User: I want to learn what makes a binder better against a DUF6870 domain-containing protein from Clostridia. Target sequence: MMTAEEMKAVDIRTVNRDELVDIRDVVIDQDAPKEEKIKSFMRQIRNPYCFKVGNVVVKTTFADTDATLDDRLEHYLRNK
The binder is an antibody Fv, heavy chain then light chain. Starting design: VH: QVQLVQSGGGLVKPGGSLRLSCAASGFTFSNNGMSWIRQAPGKGLEWVSDISYDGGETEYADFVKGRLTISRDNVKNSMYLHMNSLRVEDTAVYYCARINQFSSVWGQGTLVTVSA VL: EIVMTQSPGTLSLSPGETATLSCRASQMVNKYHVAWYQQRRGQAPRLLIYGASRRYTDTPDRFRGSGSGTDFILTISRLEPEDFAVYYCQYQHEGPATFGQGTKLEIK

Computed backbone of the complex, before any changes:
Amino acid sequence: MMTAEEMKAVDIRTVNRDELVDIRDVVIDQDAPKEEKIKSFMRQIRNPYCFKVGNVVVKTTFADTDATLDDRLEHYLRNK
Amino acid sequence: QVQLVQSGGGLVKPGGSLRLSCAASGFTFSNNGMSWIRQAPGKGLEWVSDISYDGGETEYADFVKGRLTISRDNVKNSMYLHMNSLRVEDTAVYYCARINQFSSVWGQGTLVTVSA
Amino acid sequence: EIVMTQSPGTLSLSPGETATLSCRASQMVNKYHVAWYQQRRGQAPRLLIYGASRRYTDTPDRFRGSGSGTDFILTISRLEPEDFAVYYCQYQHEGPATFGQGTKLEIK
Repeated sequence: MMTAEEMKAVDIRTVNRDELVDIRDVVIDQDAPKEEKIKSFMRQIRNPYCFKVGNVVVKTTFADTDATLDDRLEHYLRNK
Repeated sequence: QVQLVQSGGGLVKPGGSLRLSCAASGFTFSNNGMSWIRQAPGKGLEWVSDISYDGGETEYADFVKGRLTISRDNVKNSMYLHMNSLRVEDTAVYYCARINQFSSVWGQGTLVTVSA
Repeated sequence: EIVMTQSPGTLSLSPGETATLSCRASQMVNKYHVAWYQQRRGQAPRLLIYGASRRYTDTPDRFRGSGSGTDFILTISRLEPEDFAVYYCQYQHEGPATFGQGTKLEIK
């Protein structure tokens, strides 16, 4: 199981893309409480700092904080 | 079984050319970057070149720029090292490898001998 | 360019002893991309340790990696005959791959 530091350390040049989740495949229960939505997302995405959108790899830079990740998750979950 | 099987080595004179091949199986080749690493007889491991998963980006060690070209064919699940203008100091076992943060897979190695 | 420098060049020990191998990076590195490889004579390199301290699949628990910053250590406890081989540290993150020059672990 990867630690947060291992997740943040992923290098898009060398990552095995089979190990990345396409965020479009993440399924969130629109009726669930916010905390349950977050738990479901975190379980499905594997690495919230590095994932795919279709064929495009998206990586959060090393400079981003947990607060920045929380902001992105809240925006994403609001639109679900 | 995850496997890399190499071919294409041999004996060539200085200034000559060879193409090394690396065939992959047991994993999604087109989702992984690949590397060539070499080892001269009795010497250590030396990185030669990388190619991105789709072939869009390549990198080379300074000692081989302009003489060696990495390429891949994602339909055939194969990677190649096109070697030109070979020198005696290029004599080595050449390994193909998939190296990432959490794992690596190596081919069996292919000997290239450059000798007058 | 990051240079990985290993010491000692050769280490002579007997089975059952403990080996300590050092790898020093020329500057601060991201330890999550530091790896250790074993190469037995006539074979391809085999990954032992990734992320400075994580054992790869089938790596015996007598192999332990540690370190951060510029200094990394591979410790091999209770040496078995098959452990007498050459060991390389390796690094690649946001730049060219580099291998250390190797430490040969030989039977005394």
Where does it sit?

Model: Residues are numbered sequentially along each chain; H: and L: mark the binder's heavy and light chains, and residues without a prefix are the target's. The site combines the target's N-terminal stretch, the helix residues E5, E6 and A9, the loop from V10 to N16, and R17, D18 and E19, with K59 on a nearby strand. H:N31 and H:N32 in CDR-H1 meet N16, R17 and D18. H:Q101 in CDR-H3 and L:Y32 in CDR-L1 cover the first helix, and CDR-L3 reaches D11. All of this, structures and binding effects alike, comes from computation and not from the bench, so whether any design really binds is unknown.

User: Start with CDR-H2. What does H:Y53A do?

Model: It is computed to be unfavorable, so the starting design remains the working design. H:Y53 lays its aromatic ring against the target's R17. With alanine, the model finds no reliable placement at the interface, perhaps because so small a side chain cannot replace the ring's contact.

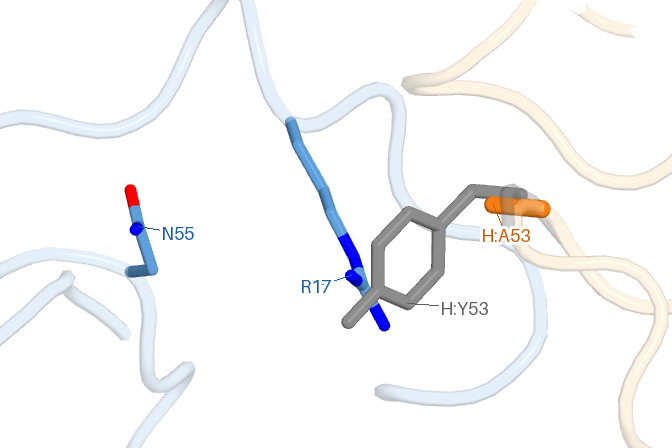
Close-up of H:Y53A with target residues R17 and N55; the old side chain is gray, the new one orange and the target's residues blue. Throughout, dashed lines are the polar contacts of just the one model drawn; the text counts only contacts that most of the models share.

User: And H:Q101R, in CDR-H3?

Model: This design is expected to be a much weaker binder and is not carried forward. The side chain of H:Q101 hydrogen-bonds to the backbone of the target's E6. Arginine yields no dependable pose; its greater length and its charge may both suit this spot poorly, even with acidic residues nearby.

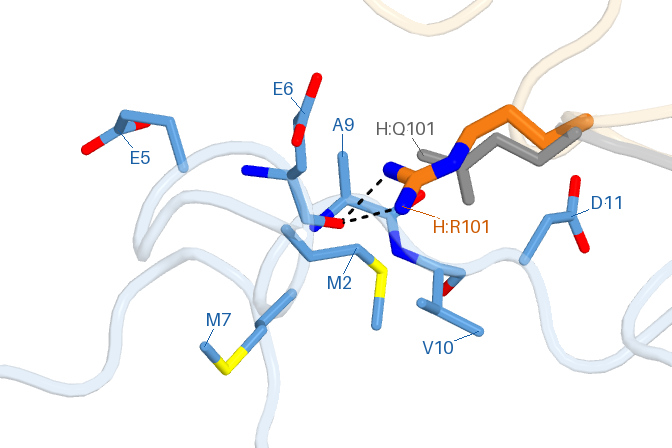
Close-up of H:Q101R with target residues M2, E5, E6, M7, A9, V10 and D11.

User: In CDR-H1, would H:N31W add useful surface?

Model: No, it is a far poorer predicted binder, and the working design stays as it was. H:N31 is compact and busy: it pairs backbone to backbone with R17, packs on R17 and D18, and hydrogen-bonds to D18. The model cannot place the tryptophan version with confidence, which suggests that its bulk is hard to fit here.

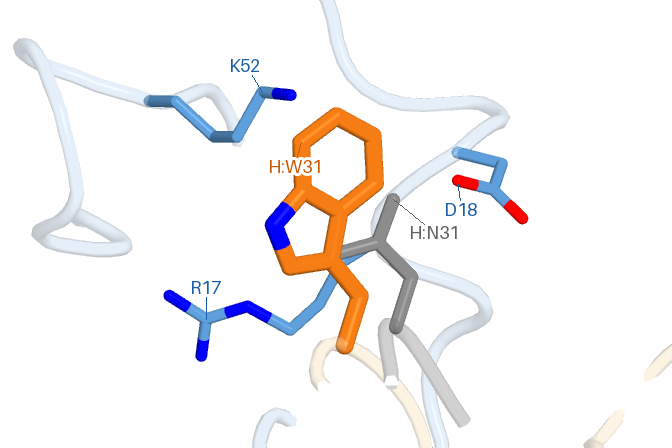
Close-up of H:N31W with target residues R17, D18 and K52.

User: What about L:Q92G in CDR-L3?

Model: That substitution is computed to be favorable, and it becomes part of the working design. L:Q92 only grazes T14, and L:G92 only grazes D11, so the gain shows up elsewhere: H:N100 now hydrogen-bonds to the backbone of T14, and H:F102 packs on E6. Removing a side chain that contributed little may let its neighbors settle better.

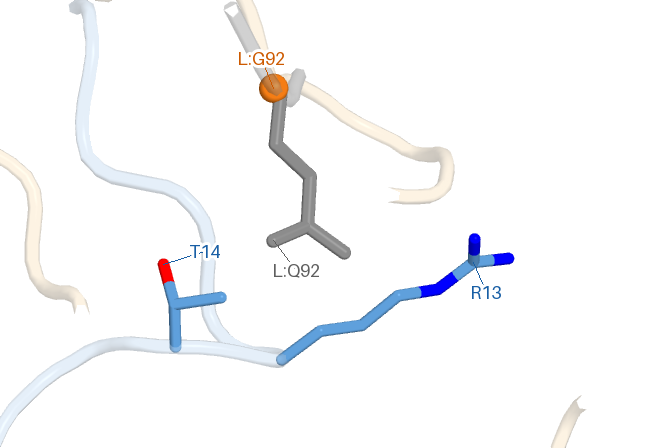
Close-up of L:Q92G with target residues R13 and T14.

User: Now two heavy-chain substitutions together, H:N31R and H:Q101E?

Model: The pair is expected to be a much weaker binder, so neither is kept. H:N31 was holding R17 and D18, and H:Q101 the backbone of E6; with both changed, no trustworthy pose emerges. An acidic side chain near E6 and a larger, positive one near R17 are both plausible problems, but this design cannot separate them.

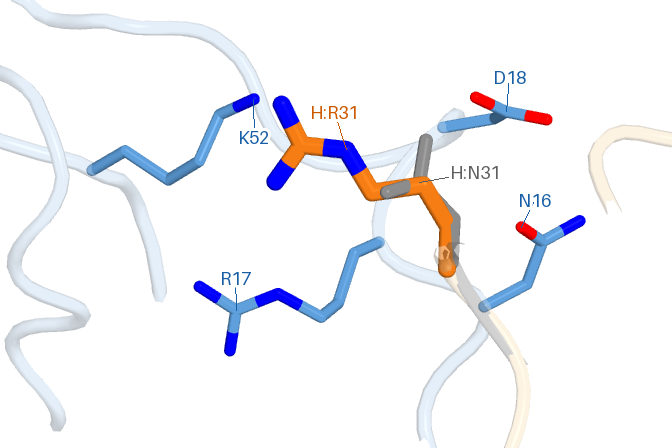
Close-up of H:N31R, laid onto the earlier design's pose, with target residues N16, R17, D18 and K52.

User: A gentler one: H:T28S, in CDR-H1?

Model: It is computed to be neutral, about level with the working design, which stays unchanged. H:T28 hydrogen-bonds to D18, whereas H:S28 makes only slight contact with it. That hydrogen bond therefore seems to add little to the predicted binding.

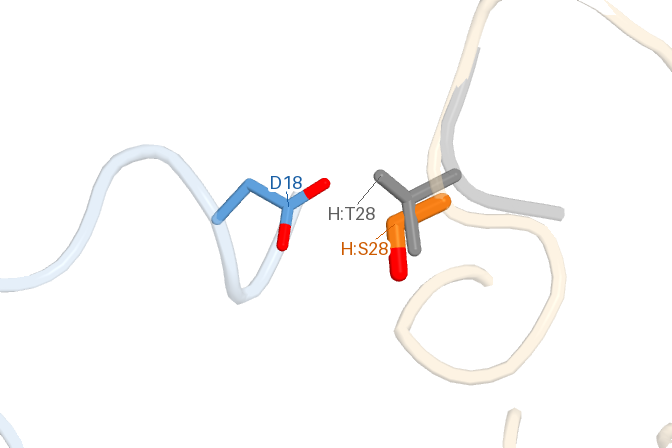
Close-up of H:T28S with target residue D18.

User: On the light chain, what of L:Y32K with L:G95S?

Model: Together they make a far poorer predicted binder, and the working design keeps both original residues. L:Y32 packs on E5, E6 and A9, while L:G95 lightly touches R13. The double variant has no confidently modelled interface. Lysine might be expected to like two glutamates, but it lacks the aromatic face that tyrosine offers; how much of the loss belongs to L:G95S is unresolved.

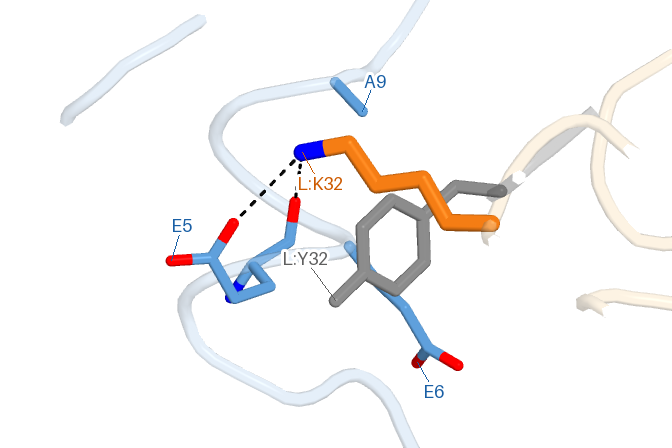
Close-up of L:Y32K with target residues E5, E6 and A9.

User: L:H93 in CDR-L3 packs on D11. How does L:H93E fare?

Model: It is computed to be unfavorable and is dropped. Glutamate keeps only faint contact with A9 and D11, and two contacts elsewhere vanish: H:N100 to the backbone of T14, and H:F102 on E6. Repulsion between the new negative charge and the target's D11 is a likely contributor.

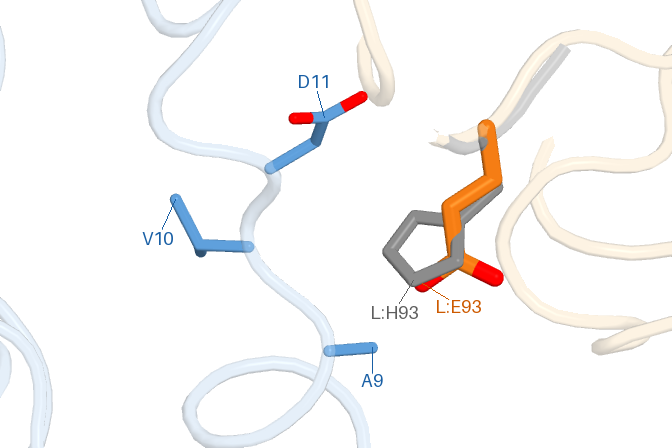
Close-up of L:H93E with target residues A9, V10 and D11.

User: Next to H:N31 sits H:N32. Could H:N32H work?

Model: Here it is expected to be a much weaker binder, so asparagine stays. H:N32 packs on N16 and hydrogen-bonds to it. The histidine variant gives no reliable pose, possibly because the larger ring is harder to accommodate, though without a pose that is only a guess.

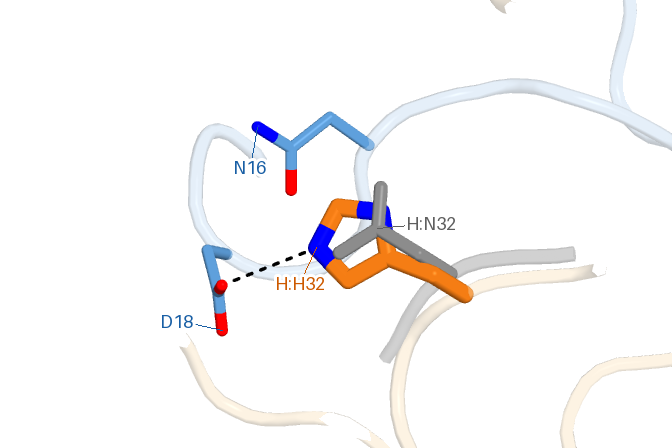
Close-up of H:N32H with target residues N16 and D18.

User: How about H:N31K combined with L:H93Q?

Model: The combination is a far poorer predicted binder, and the working design does not change. It puts at risk the contacts of H:N31 with R17 and D18 and the packing of L:H93 on D11, and the model recovers no firm interface. The pair alone does not show which substitution is responsible.

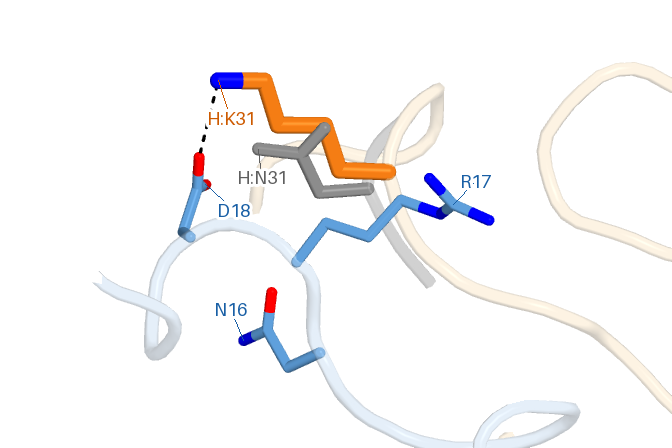
Close-up of H:N31K with target residues N16, R17 and D18.

User: Then what does H:N31K do by itself?

Model: Alone, it is still expected to be a much weaker binder, and it is rejected. So H:N31K is enough to cause a large predicted loss, while L:H93Q remains unjudged. Tryptophan and lysine have each failed here singly, and both are larger than asparagine, which fits the idea of a position with little room to spare.

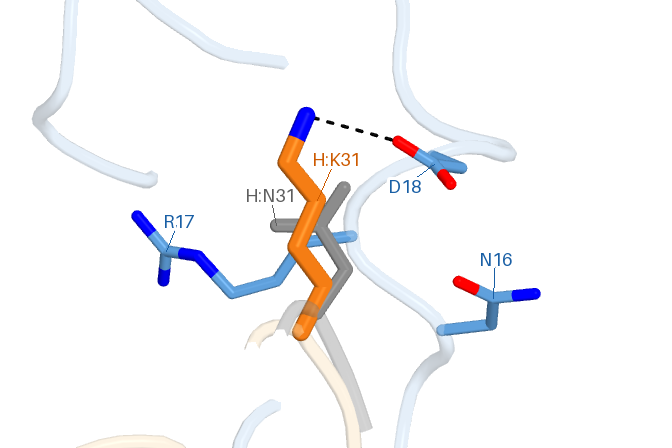
Close-up of the single substitution H:N31K with target residues N16, R17 and D18.

User: Back to CDR-L3: L:H93Y?

Model: This one is computed to be favorable and joins L:Q92G in the working design. L:Y93 still packs on D11, as histidine did, and adds a hydrogen bond to K59. A larger aromatic side chain with a polar hydroxyl plausibly suits this mixed surface, where glutamate did not.

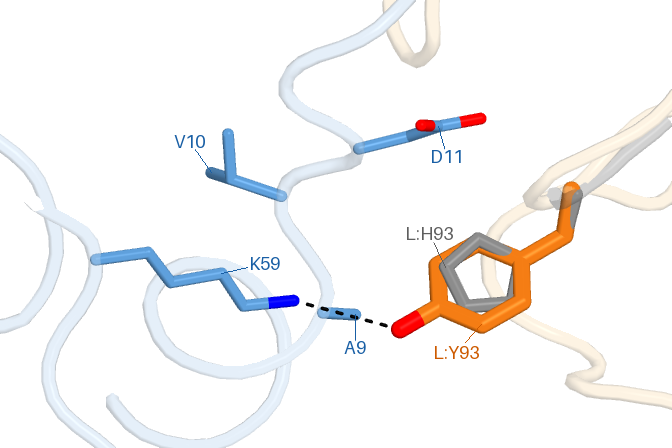
Close-up of L:H93Y with target residues A9, V10, D11 and K59.

User: L:R54 in CDR-L2 has a salt bridge. What happens with L:R54P?

Model: Nothing much: it is predicted to bind about as well as the working design, which keeps arginine. L:R54 hydrogen-bonds to the backbone of M1 and forms a salt bridge with E6; proline barely meets E6. The contacts don't explain why losing so much costs so little, but these interactions look dispensable in the model.

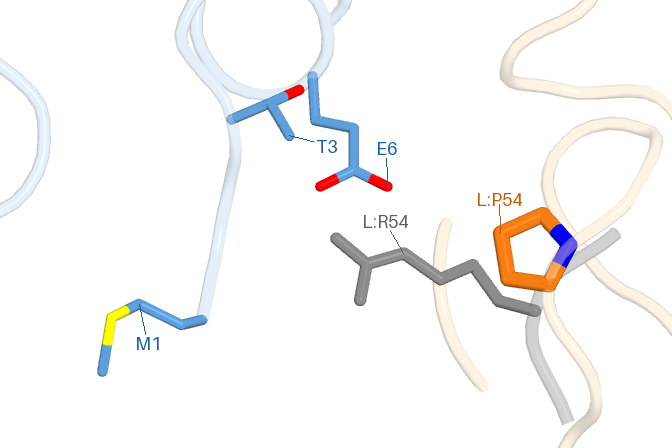
Close-up of L:R54P with target residues M1, T3 and E6.

User: And H:E59P, in CDR-H2?

Model: Again the predicted binding is essentially unchanged, and H:E59 stays. In the working design it forms a salt bridge with the target's R13; proline makes no lasting contact. This charge pair, too, seems to contribute little overall.

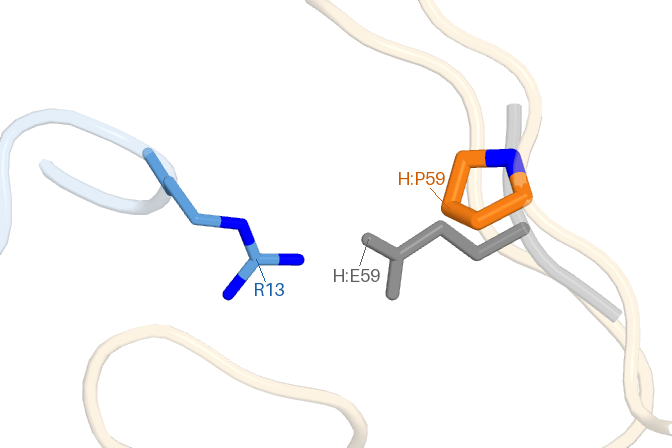
Close-up of H:E59P with target residue R13.

User: Suppose H:E59G is paired with L:Y93S?

Model: That pair is a far poorer predicted binder, so both original residues remain. It would remove the salt bridge to R13 as well as tyrosine's contacts with D11 and K59, and the model reaches no confident arrangement. Since H:E59P was neutral, losing the salt bridge alone is an unlikely cause. Suspicion falls on the small L:S93, but glycine at H:59 was not tested separately.

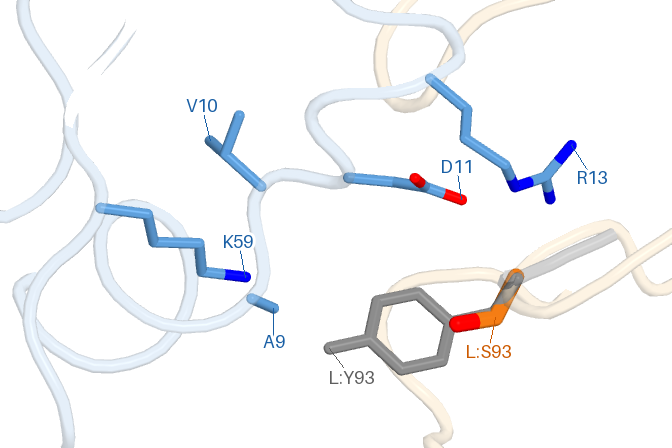
Close-up of L:Y93S with target residues A9, V10, D11, R13 and K59.

User: The light chain has changed since H:N32H was first tried. Does H:N32H do better now?

Model: It is still computed to be unfavorable, though the loss is less severe than before, and asparagine is retained. This time there is a usable pose: H:H32 keeps both the packing and the hydrogen bond to N16. What disappears is the backbone pairing of neighboring H:N31 with R17, so histidine may disturb the loop beside it.

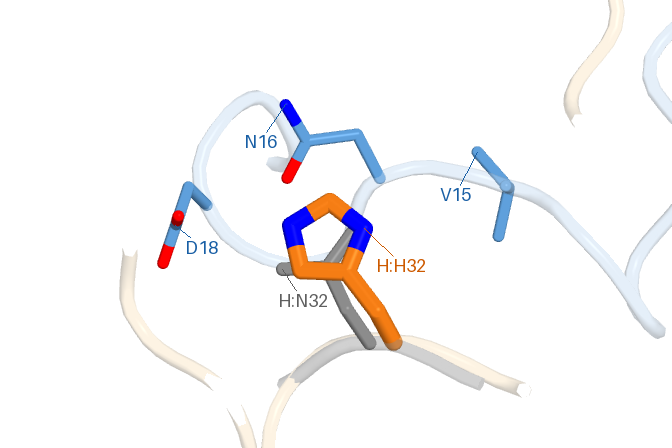
Close-up of H:N32H in the updated working design with target residues V15, N16 and D18.

User: What about H:G33F in CDR-H1 together with H:D50G in CDR-H2?

Model: The pair is a better predicted binder, and both substitutions enter the working design. H:G33 made no steady contact, but H:F33 packs on R13 and T14. H:D50 only brushed R13, and H:G50 does not hold it. H:Y53 also gains packing on R13 and hydrogen bonds to the backbone of I12 and R13. The new aromatic surface may help, but the two substitutions were not separated.

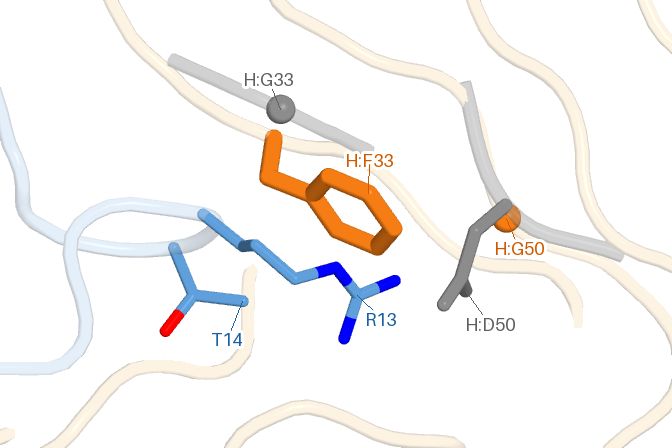
Close-up of H:G33F and H:D50G with target residues R13 and T14.

User: And H:N100R, in CDR-H3?

Model: It is expected to be a much weaker binder, and H:N100 is kept. Asparagine only lightly touches T14 and N16, yet arginine leaves the model without a credible pose. A long, charged side chain may be too much for this position, even though the residue it replaces does little visible work.

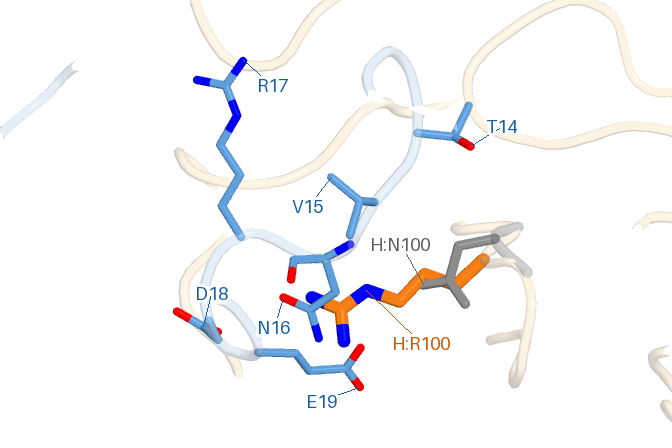
Close-up of H:N100R, laid onto the earlier design's pose, with target residues T14, V15, N16, R17, D18 and E19.

User: So which design comes out best?

Model: The best is the working design carrying L:Q92G, L:H93Y, H:G33F and H:D50G. It is expected to be a far stronger binder than the starting design, with moderate confidence in its modelled interface. Final design: VH: QVQLVQSGGGLVKPGGSLRLSCAASGFTFSNNFMSWIRQAPGKGLEWVSGISYDGGETEYADFVKGRLTISRDNVKNSMYLHMNSLRVEDTAVYYCARINQFSSVWGQGTLVTVSA VL: EIVMTQSPGTLSLSPGETATLSCRASQMVNKYHVAWYQQRRGQAPRLLIYGASRRYTDTPDRFRGSGSGTDFILTISRLEPEDFAVYYCQYGYEGPATFGQGTKLEIK

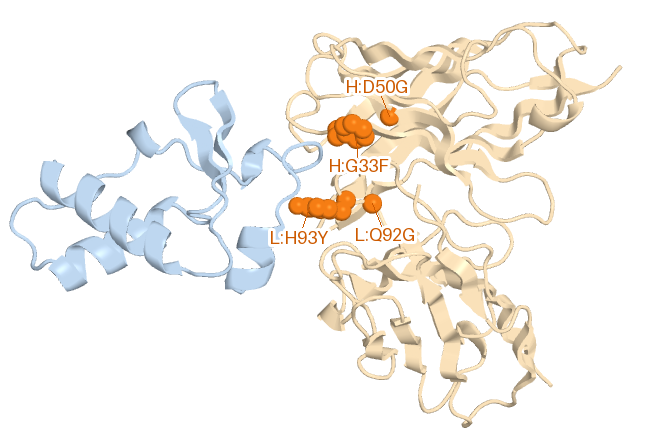
The whole final complex, with the target pale blue, the binder pale orange and the side chains that differ from the start as orange spheres.

User: What, then, does this target want from a binder?

Model: The predictions favor compact, neutral, polar residues where CDR-H1 meets N16, R17 and D18. Keep asparagine at H:31, where tryptophan and lysine each fail badly alone, and at H:32, where histidine loses twice. In CDR-H3, keep glutamine at H:101 for the backbone of E6 and avoid arginine there and at H:100.

Aromatic side chains suit several other places. Tyrosine at L:93 serves D11 and K59, while glutamate there is unfavorable. Tyrosine at H:53 reaches R17 and, in the final design, R13 and the loop backbone; alanine was poorer even before those extra contacts formed. Phenylalanine at H:33 covers R13 and T14, though its benefit is tied to H:D50G. Tyrosine at L:32 covers E5, E6 and A9 and is worth keeping, with the caution that its replacement by lysine was tested only alongside L:G95S.

Glycine at L:92 is favored, which shows that a smaller side chain can help when the original does little. Finally, don't count on every polar contact: the predictions barely change when H:T28, L:R54 or H:E59 loses its hydrogen bond or salt bridge in a single substitution. They favor protecting the compact CDR-H1 contacts and well-placed aromatics over collecting charge pairs at the edges.